Nanobody mutations against a bacterial methylated-DNA-[protein]-cysteine S-methyltransferase DNA binding domain-containing protein

Target sequence: MQPFTRAVIEQIKSIPPGKVMTYGGVAAAAGSPRAARQVVRILHSMSAKYELPWHRVVNAKGEIALHDDESRFLQQSLLEDEGVEIGIGGRIDLAVYGI

Starting nanobody, numbered sequentially along the chain: QVQLVESGGGLVQAGDSLRLSCAASGRTRDILAFAWFRQAPGKEREFVAAIFRVTGRTYYADSVRGRFTISKDNAKNTVNLRMNSLKSEDTAIYYCAAEMPFSYGSYDDEEAYIYWGQGTQVTVSS

This is the structural model for those sequences.
């Protein structure tokens, strides 16, 4: 496993319940601030295998970025169960919930 | 990890009804969908029905639509398949499966499902 991939996995695992990070924030914390797309690819390939809390990663606007409706509804449900408020337009207040 | 355990299989006659149950345990909160697949002797495993955990939306293979009903009980982490008007061609091992987010494939592709039960035999005699 490449060092960046391991760092991304560890960073995502460290996000506490009720908090979120952005894809770019994860990339920066893993040592490559411009690699947000690679974080997306790691989530797609590794979340099931490593049981990542993938639902705690959102885009830079604080939005759930998944394309299919069922996955978006699941992510919203998981975040709401952890006490995260999801506002109008599906936005999460990153000042309150972001780390 | 998710564990799935099927029950309710057996020997019945054509025209009868049967209810299969699937108990899920472990990290069940991340489950996107439950499905039933079946495999008859000498055939490939085929999709039967799926239910999405949050919305409750259901889908059925054409061969079972109108005869089978999939349902869930989120409090008990169970999914059920009620099978009415059974035919001899329904004879198969029935498998419960669970889809996680970021899986490859759609709800009717077995590749979308990472967790599988051991299977339960349904035999429909004429």
């Amino acid at each position: 496993m490449q060092p960046f991939t391991r760092a991304v996995i560890e960073q995502i695992k460290s996000i506490p319940p009720g908090k979120v990070m952005t894809y770019g924030g994860v990339a920066a914390a893993a040592g490559s601030p411009r690699a947000a797309r690679q974080v997306v690819r790691i989530l797609h390939s590794m979340s099931a295998k490593y049981e990542l809390p993938w639902h705690r990663v959102v885009n830079a606007k604080g939005e759930i970025a998944l394309h299919d409706d069922e996955s978006r509804f699941l992510q919203q449900s998981l975040l709401e169960d952890e006490g995260v408020e999801i506002g109008i337009g599906g936005r999460i207040d990153l000042a309150v919930y972001g780390i | 990890q998710v564990q799935l355990v099927e029950s309710g299989g057996g020997l019945v006659q054509a025209g009868d009804s049967l209810r299969l149950s699937c108990a899920a345990s472990g990290r069940t909160r991340d489950i996107l969908a439950f499905a039933w697949f079946r495999q008859a002797p000498g055939k490939e495993r085929e999709f039967v029905a799926a239910i999405f955990r949050v919305t409750g939306r259901t889908y059925y293979a054409d061969s079972v639509r109108g005869r089978f009903t999939i349902s869930k009980d989120n409090a008990k982490n169970t999914v059920n398949l009620r099978m009415n008007s059974l035919k001899s061609e329904d004879t198969a091992i029935y498998y419960c499966a669970a889809e996680m987010p970021f899986s490859y494939g759609s709800y009717d592709d077995e590749e979308a499902y990472i967790y599988w039960g051991q299977g339960t035999q349904v035999t429909v005699s004429s």

All structures and binding changes described here are computational predictions, not experimental observations.

1. In the nanobody's CDR2, R53 only grazes target L74. What does R53Y do? Prediction: The candidate is a poorer predicted binder, and the starting design remains the current lead. It cannot be placed reliably on the target, so there are no new contacts to explain the loss.

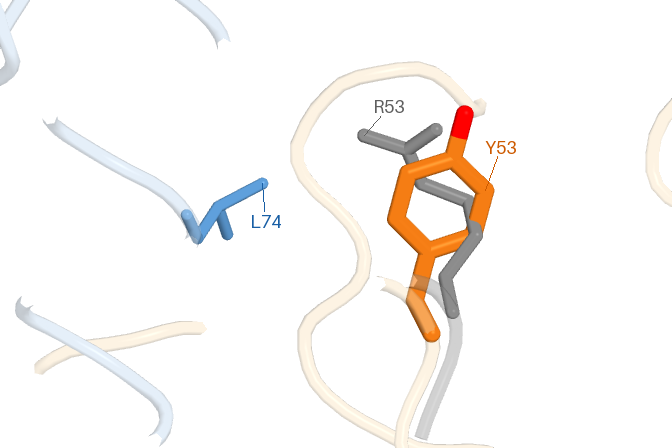
R53Y beside target L74, with the old side chain in gray, the new one in orange and the target in blue. Throughout, dashed lines are the polar contacts of just the one model drawn; the description keeps to bonds found in a majority of the models.

2. T55 in CDR2 hydrogen-bonds to target E70 and rests against both E70 and F73. How does T55H fare? Prediction: Computed binding goes down, and the mutation is dropped. No dependable binding pose emerges. Histidine can form hydrogen bonds, but its ring may be too bulky to replace a small hydroxyl side chain here.

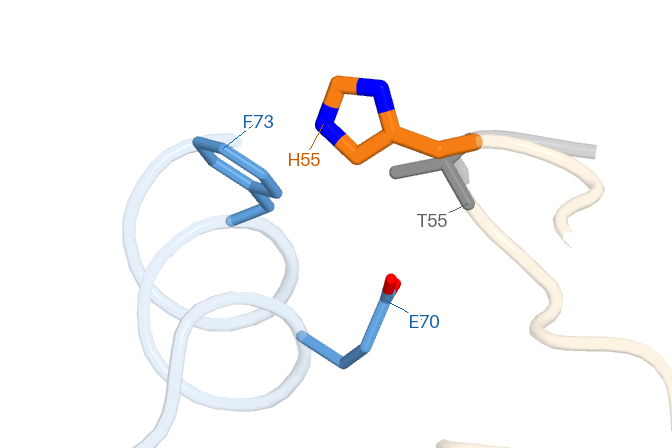
T55H with target E70 and F73.

3. R27 in CDR1 lies against target E51. What follows from R27Y? Prediction: The effect is predicted to be positive, and this candidate becomes the current lead. Y27 keeps the contact and hydrogen-bonds to the E51 backbone, while binder R29 now sits near the similarly charged target R56. An uncharged side chain may suit this spot, despite the acidic neighbor.

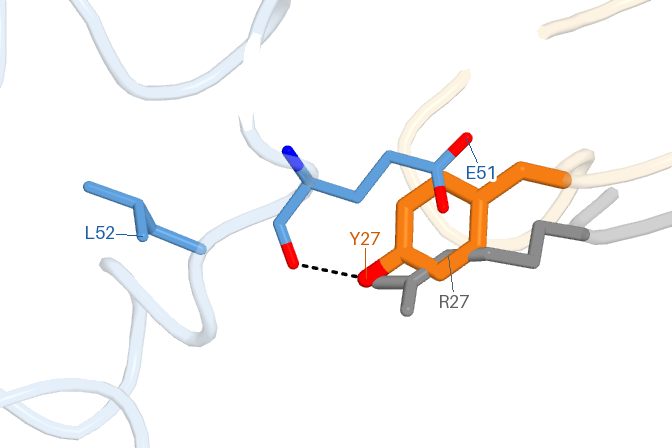
R27Y with target E51 and L52.

4. F102 in CDR3 nestles among target H44, S47, W54 and L66. How does F102L compare? Prediction: The mutation is predicted to be tolerated, with about the same binding, and is not kept. Leucine loses S47 but reaches target L43, retains the other contacts and makes a backbone hydrogen bond with H44. This largely hydrophobic patch seems to accept either nonpolar side chain.

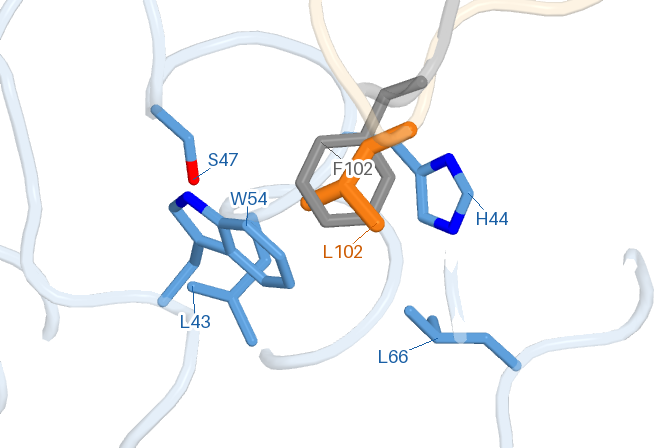
F102L among target L43, H44, S47, W54 and L66.

5. Binder T55 hydrogen-bonds to target E70 and leans on E70 and F73. What happens with T55S? Prediction: This is a better predicted binder and takes over as the current lead. Serine preserves the hydrogen bond and the F73 contact but no longer presses against E70. Together with the histidine result, this suggests a tight space best served by a small hydroxyl side chain.

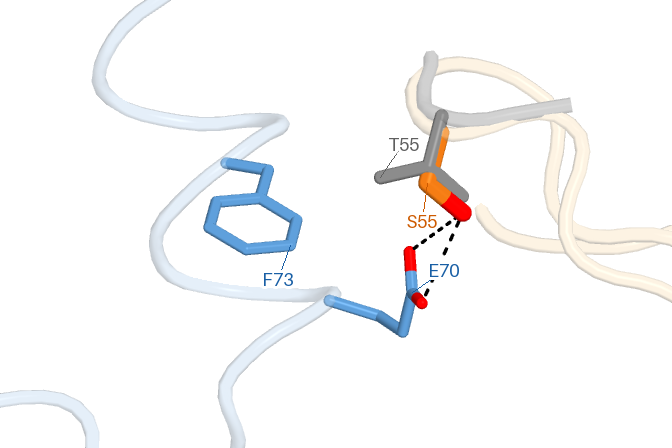
T55S with target E70 and F73.

6. R57 in CDR2 forms a salt bridge with target E70 in the starting design, though only a faint contact in the current lead. What is the effect of R57D? Prediction: Computed binding falls, so R57 stays. The aspartate puts a negative charge close to E70, and repulsion is the likely cause.

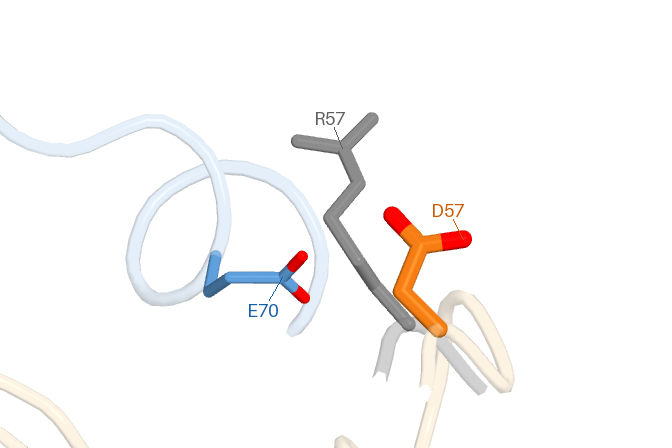
R57D with target E70.

7. I31 in CDR1 just brushes target L74, while binder F102 contacts target L43, H44, S47, W54 and L66. How does I31V+F102K perform? Prediction: The pair is predicted to be very damaging and is discarded. The candidate has no reliable pose. Placing a charged lysine in a largely hydrophobic patch is a plausible cause, but the two mutations are not separated.

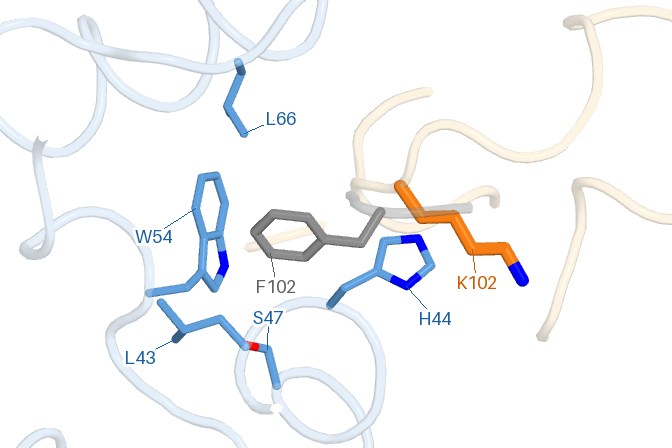
F102K among target L43, H44, S47, W54 and L66.

8. L32 in CDR1 sits against target E70 and L74, and binder F102 occupies the patch around target W54. What does L32R+F102L bring? Prediction: The predicted effect is negative, and neither mutation is kept. R32 gains a salt bridge with target D68 and a hydrogen bond to S71 and lies along E70 and S71, but leaves L74. L102 contacts target L43, H44 and L66, with a backbone hydrogen bond to H44, yet misses S47 and W54. Binder Y104 also meets target H44. Since F102L alone was tolerated in an earlier lead, L32R is the likelier cause, its polar bonds perhaps failing to repay the lost hydrophobic contact.

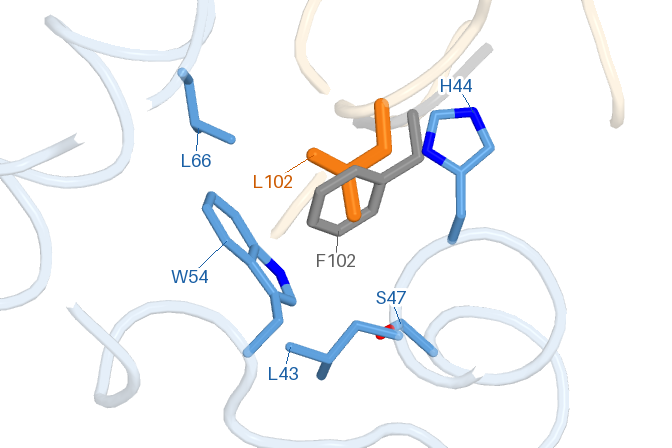
F102L with target L43, H44, S47, W54 and L66.

9. Binder Y27 rests on target E51, and I114 in CDR3 is in marginal contact with target A48. What comes of Y27N+I114F? Prediction: Computed binding is essentially unchanged, and the current lead stands. N27 touches and hydrogen-bonds to E51, while the larger F114 settles against A48. Both may be harmless, or a gain at one position may offset a loss at the other.

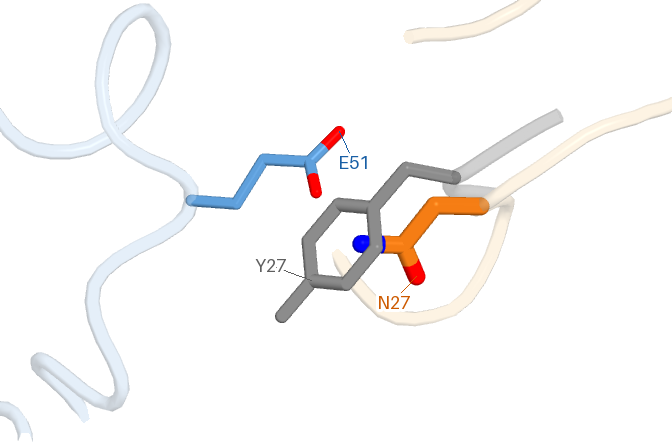
Y27N with target E51.

10. Binder Y27 contacts target E51, while D30 in CDR1 lies against target W54 and hydrogen-bonds to it. How does Y27R+D30S turn out? Prediction: The candidate is a poorer predicted binder and is set aside. R27 scarcely reaches E51, and S30 loses W54, making only a light contact with target L74. Binder R29 trades its place by target R56 and L78 for a salt bridge with D81. Losing the W54 bond may contribute, but this candidate also undoes the favorable R27Y.

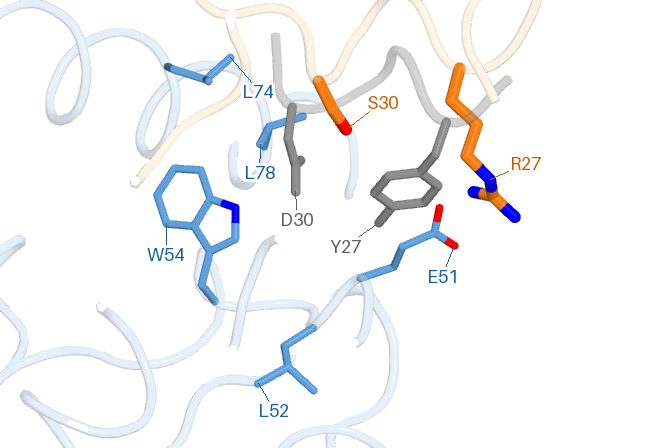
Y27R+D30S with target E51, L52, W54, L74 and L78.

11. P101 in CDR3 sits against target W54. What does P101G do to binding? Prediction: Computed binding goes down, and proline is retained. Glycine only skims target W54 and L74. Removing the proline ring probably costs both nonpolar contact and loop rigidity.

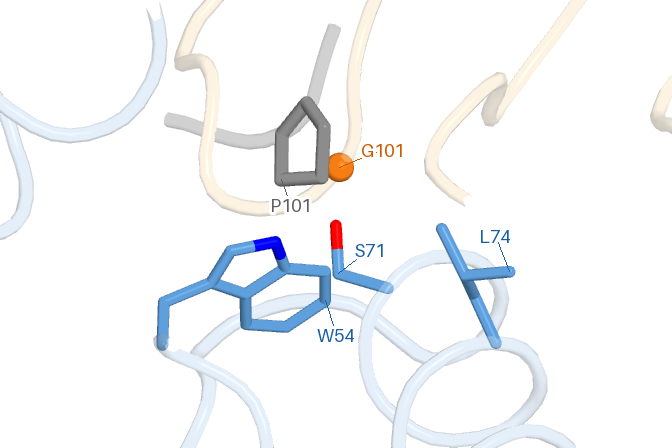
P101G with target W54, S71 and L74.

12. R29 in CDR1 lies along target L78, close to the positive charge of target R56. What is the outcome of R29D? Prediction: Computed binding drops sharply, so R29 stays. The like-charge pairing disappears, but D29 makes only glancing contact with target L74 and L78. Arginine's long hydrocarbon stem may be worth more against L78 than its charge costs near R56.

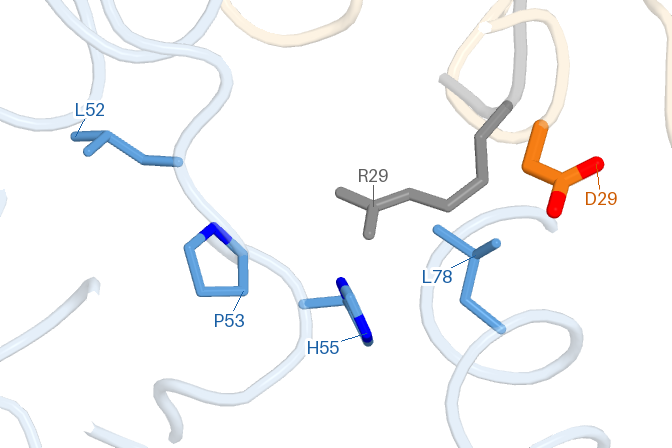
R29D with target L52, P53, H55 and L78.

13. Binder L32 spans target E70 and L74. How does L32V compare? Prediction: The mutation is predicted to be damaging and is not adopted. The shorter valine keeps E70 but loses L74. Arginine loses the same contact, which suggests that this position needs a nonpolar side chain long enough to reach L74.

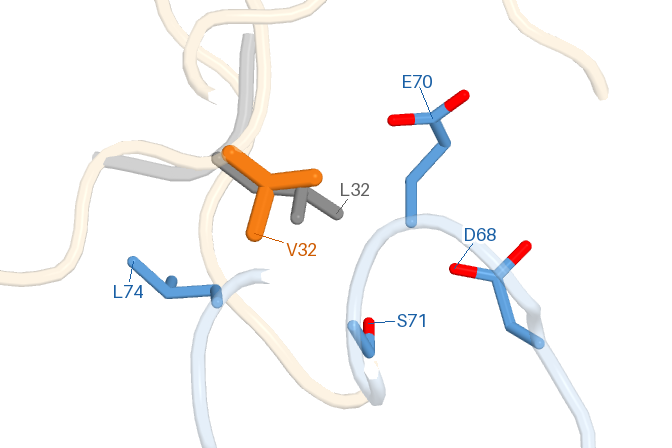
L32V with target D68, E70, S71 and L74.

14. F52 in CDR2 lies against target E70. What happens with F52N? Prediction: This is a far poorer predicted binder, and the current lead is unchanged. Its position on the target cannot be modelled with confidence. A small polar side chain probably cannot replace the ring's broad surface, whether in meeting E70 or in supporting the loop.

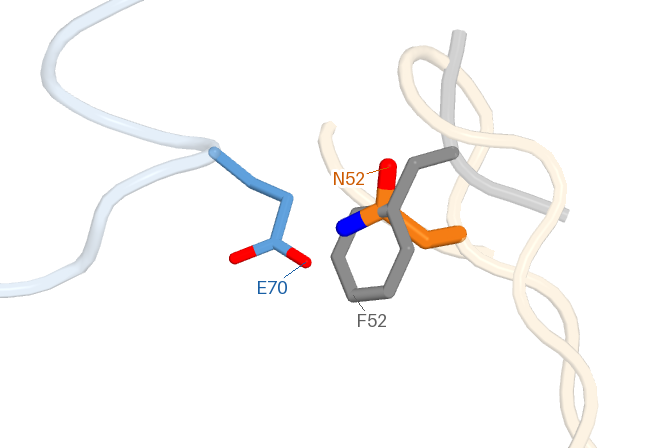
F52N with target E70.

15. Binder F52 rests against target E70, and binder I114 only grazes target A48. What does F52Y+I114L produce? Prediction: The pair is predicted to be advantageous, and both mutations enter the current lead. Y52 still meets E70, and L114 remains in light contact with A48. These unchanged contacts do not explain the gain, and neither mutation can be credited alone.

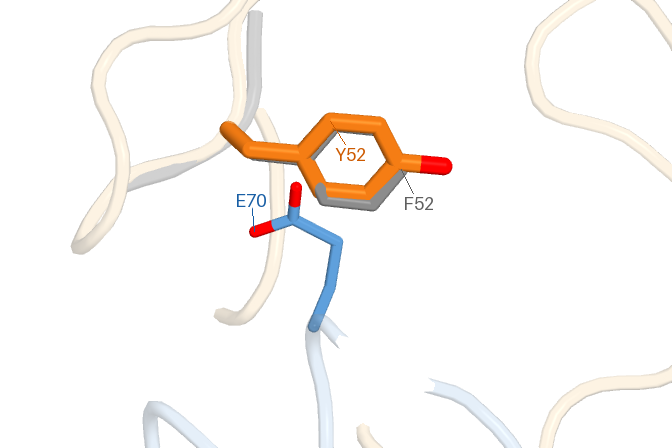
F52Y with target E70.

16. Binder Y27 still lies against target E51. What does Y27R do on its own? Prediction: The predicted effect is negative, so tyrosine stays. R27 touches E51 and hydrogen-bonds to its backbone. Elsewhere, binder P101 gains contact with target L74, and binder D30 no longer rests against target W54. Since arginine can also make the backbone bond, that bond is unlikely to explain tyrosine's advantage, which may instead lie in how CDR1 is seated.

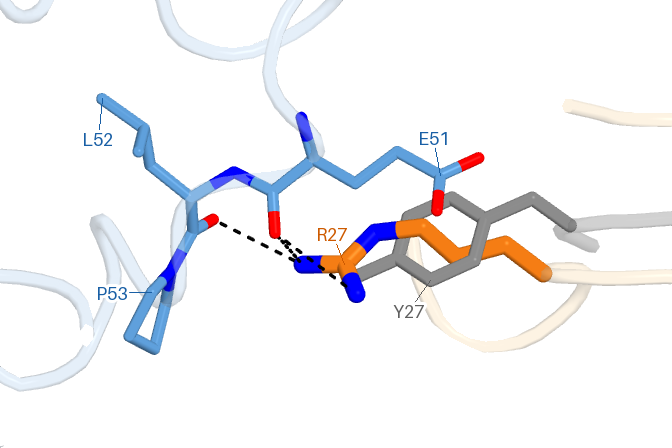
Y27R with target E51, L52 and P53.

17. D109 in CDR3 has no persistent contact with the target. What is the effect of D109S? Prediction: Computed binding goes up, and the mutation joins the current lead. S109 makes no lasting contact either, so the interface offers no direct explanation. Removing a negative charge might act through the loop's shape or through longer-range electrostatics.

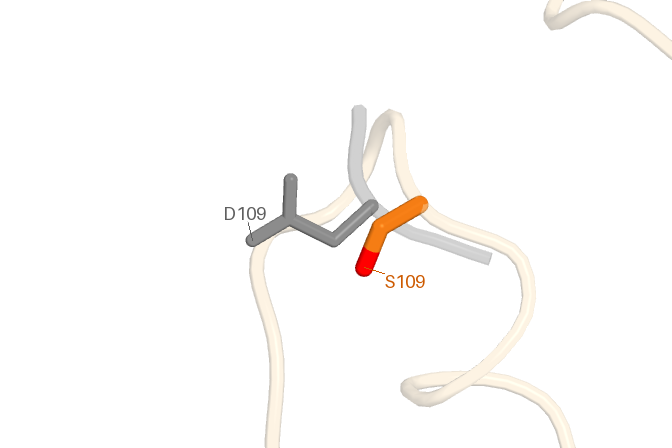
D109S, with no target residue near enough to be drawn.

The best design overall carries R27Y+F52Y+T55S+D109S+I114L. It is a far better predicted binder than the starting nanobody, and its interface is modelled with confidence.

Final sequence: QVQLVESGGGLVQAGDSLRLSCAASGYTRDILAFAWFRQAPGKEREFVAAIYRVSGRTYYADSVRGRFTISKDNAKNTVNLRMNSLKSEDTAIYYCAAEMPFSYGSYDSEEAYLYWGQGTQVTVSS

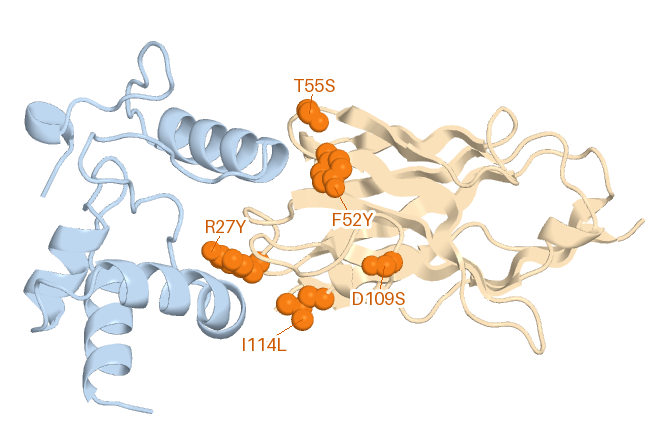
The final complex, with the target in pale blue, the binder in pale orange and the side chains that differ from the start as orange spheres.

What does this target want from a binder? Around target L43, H44, S47 and W54, the predictions favor a sizeable nonpolar side chain at binder position 102, either phenylalanine or leucine. Target W54 also supports binder P101 and hydrogen-bonds to binder D30.

Along the target helix bearing E70, F73, L74, S77 and L78, the predictions favor leucine at binder position 32, an aromatic ring at 52, a small hydroxyl side chain at 55, and arginine over aspartate at 29 and 57. Binder V54, never varied, adds contact with target F73, L74 and S77. At target E51, which also hydrogen-bonds to binder Q1 through a backbone contact, tyrosine is preferred to arginine at binder position 27. Away from the interface, serine is favored over aspartate at binder position 109.

The predictions argue against an acidic side chain near target E70, against shrinking binder residues 29, 32, 52 or 101, and against histidine at 55 or tyrosine at 53. Lysine at 102 and serine at 30 are suspect, though each appears only in a pair. An added salt bridge does not guarantee better computed binding, particularly when it displaces a hydrophobic contact.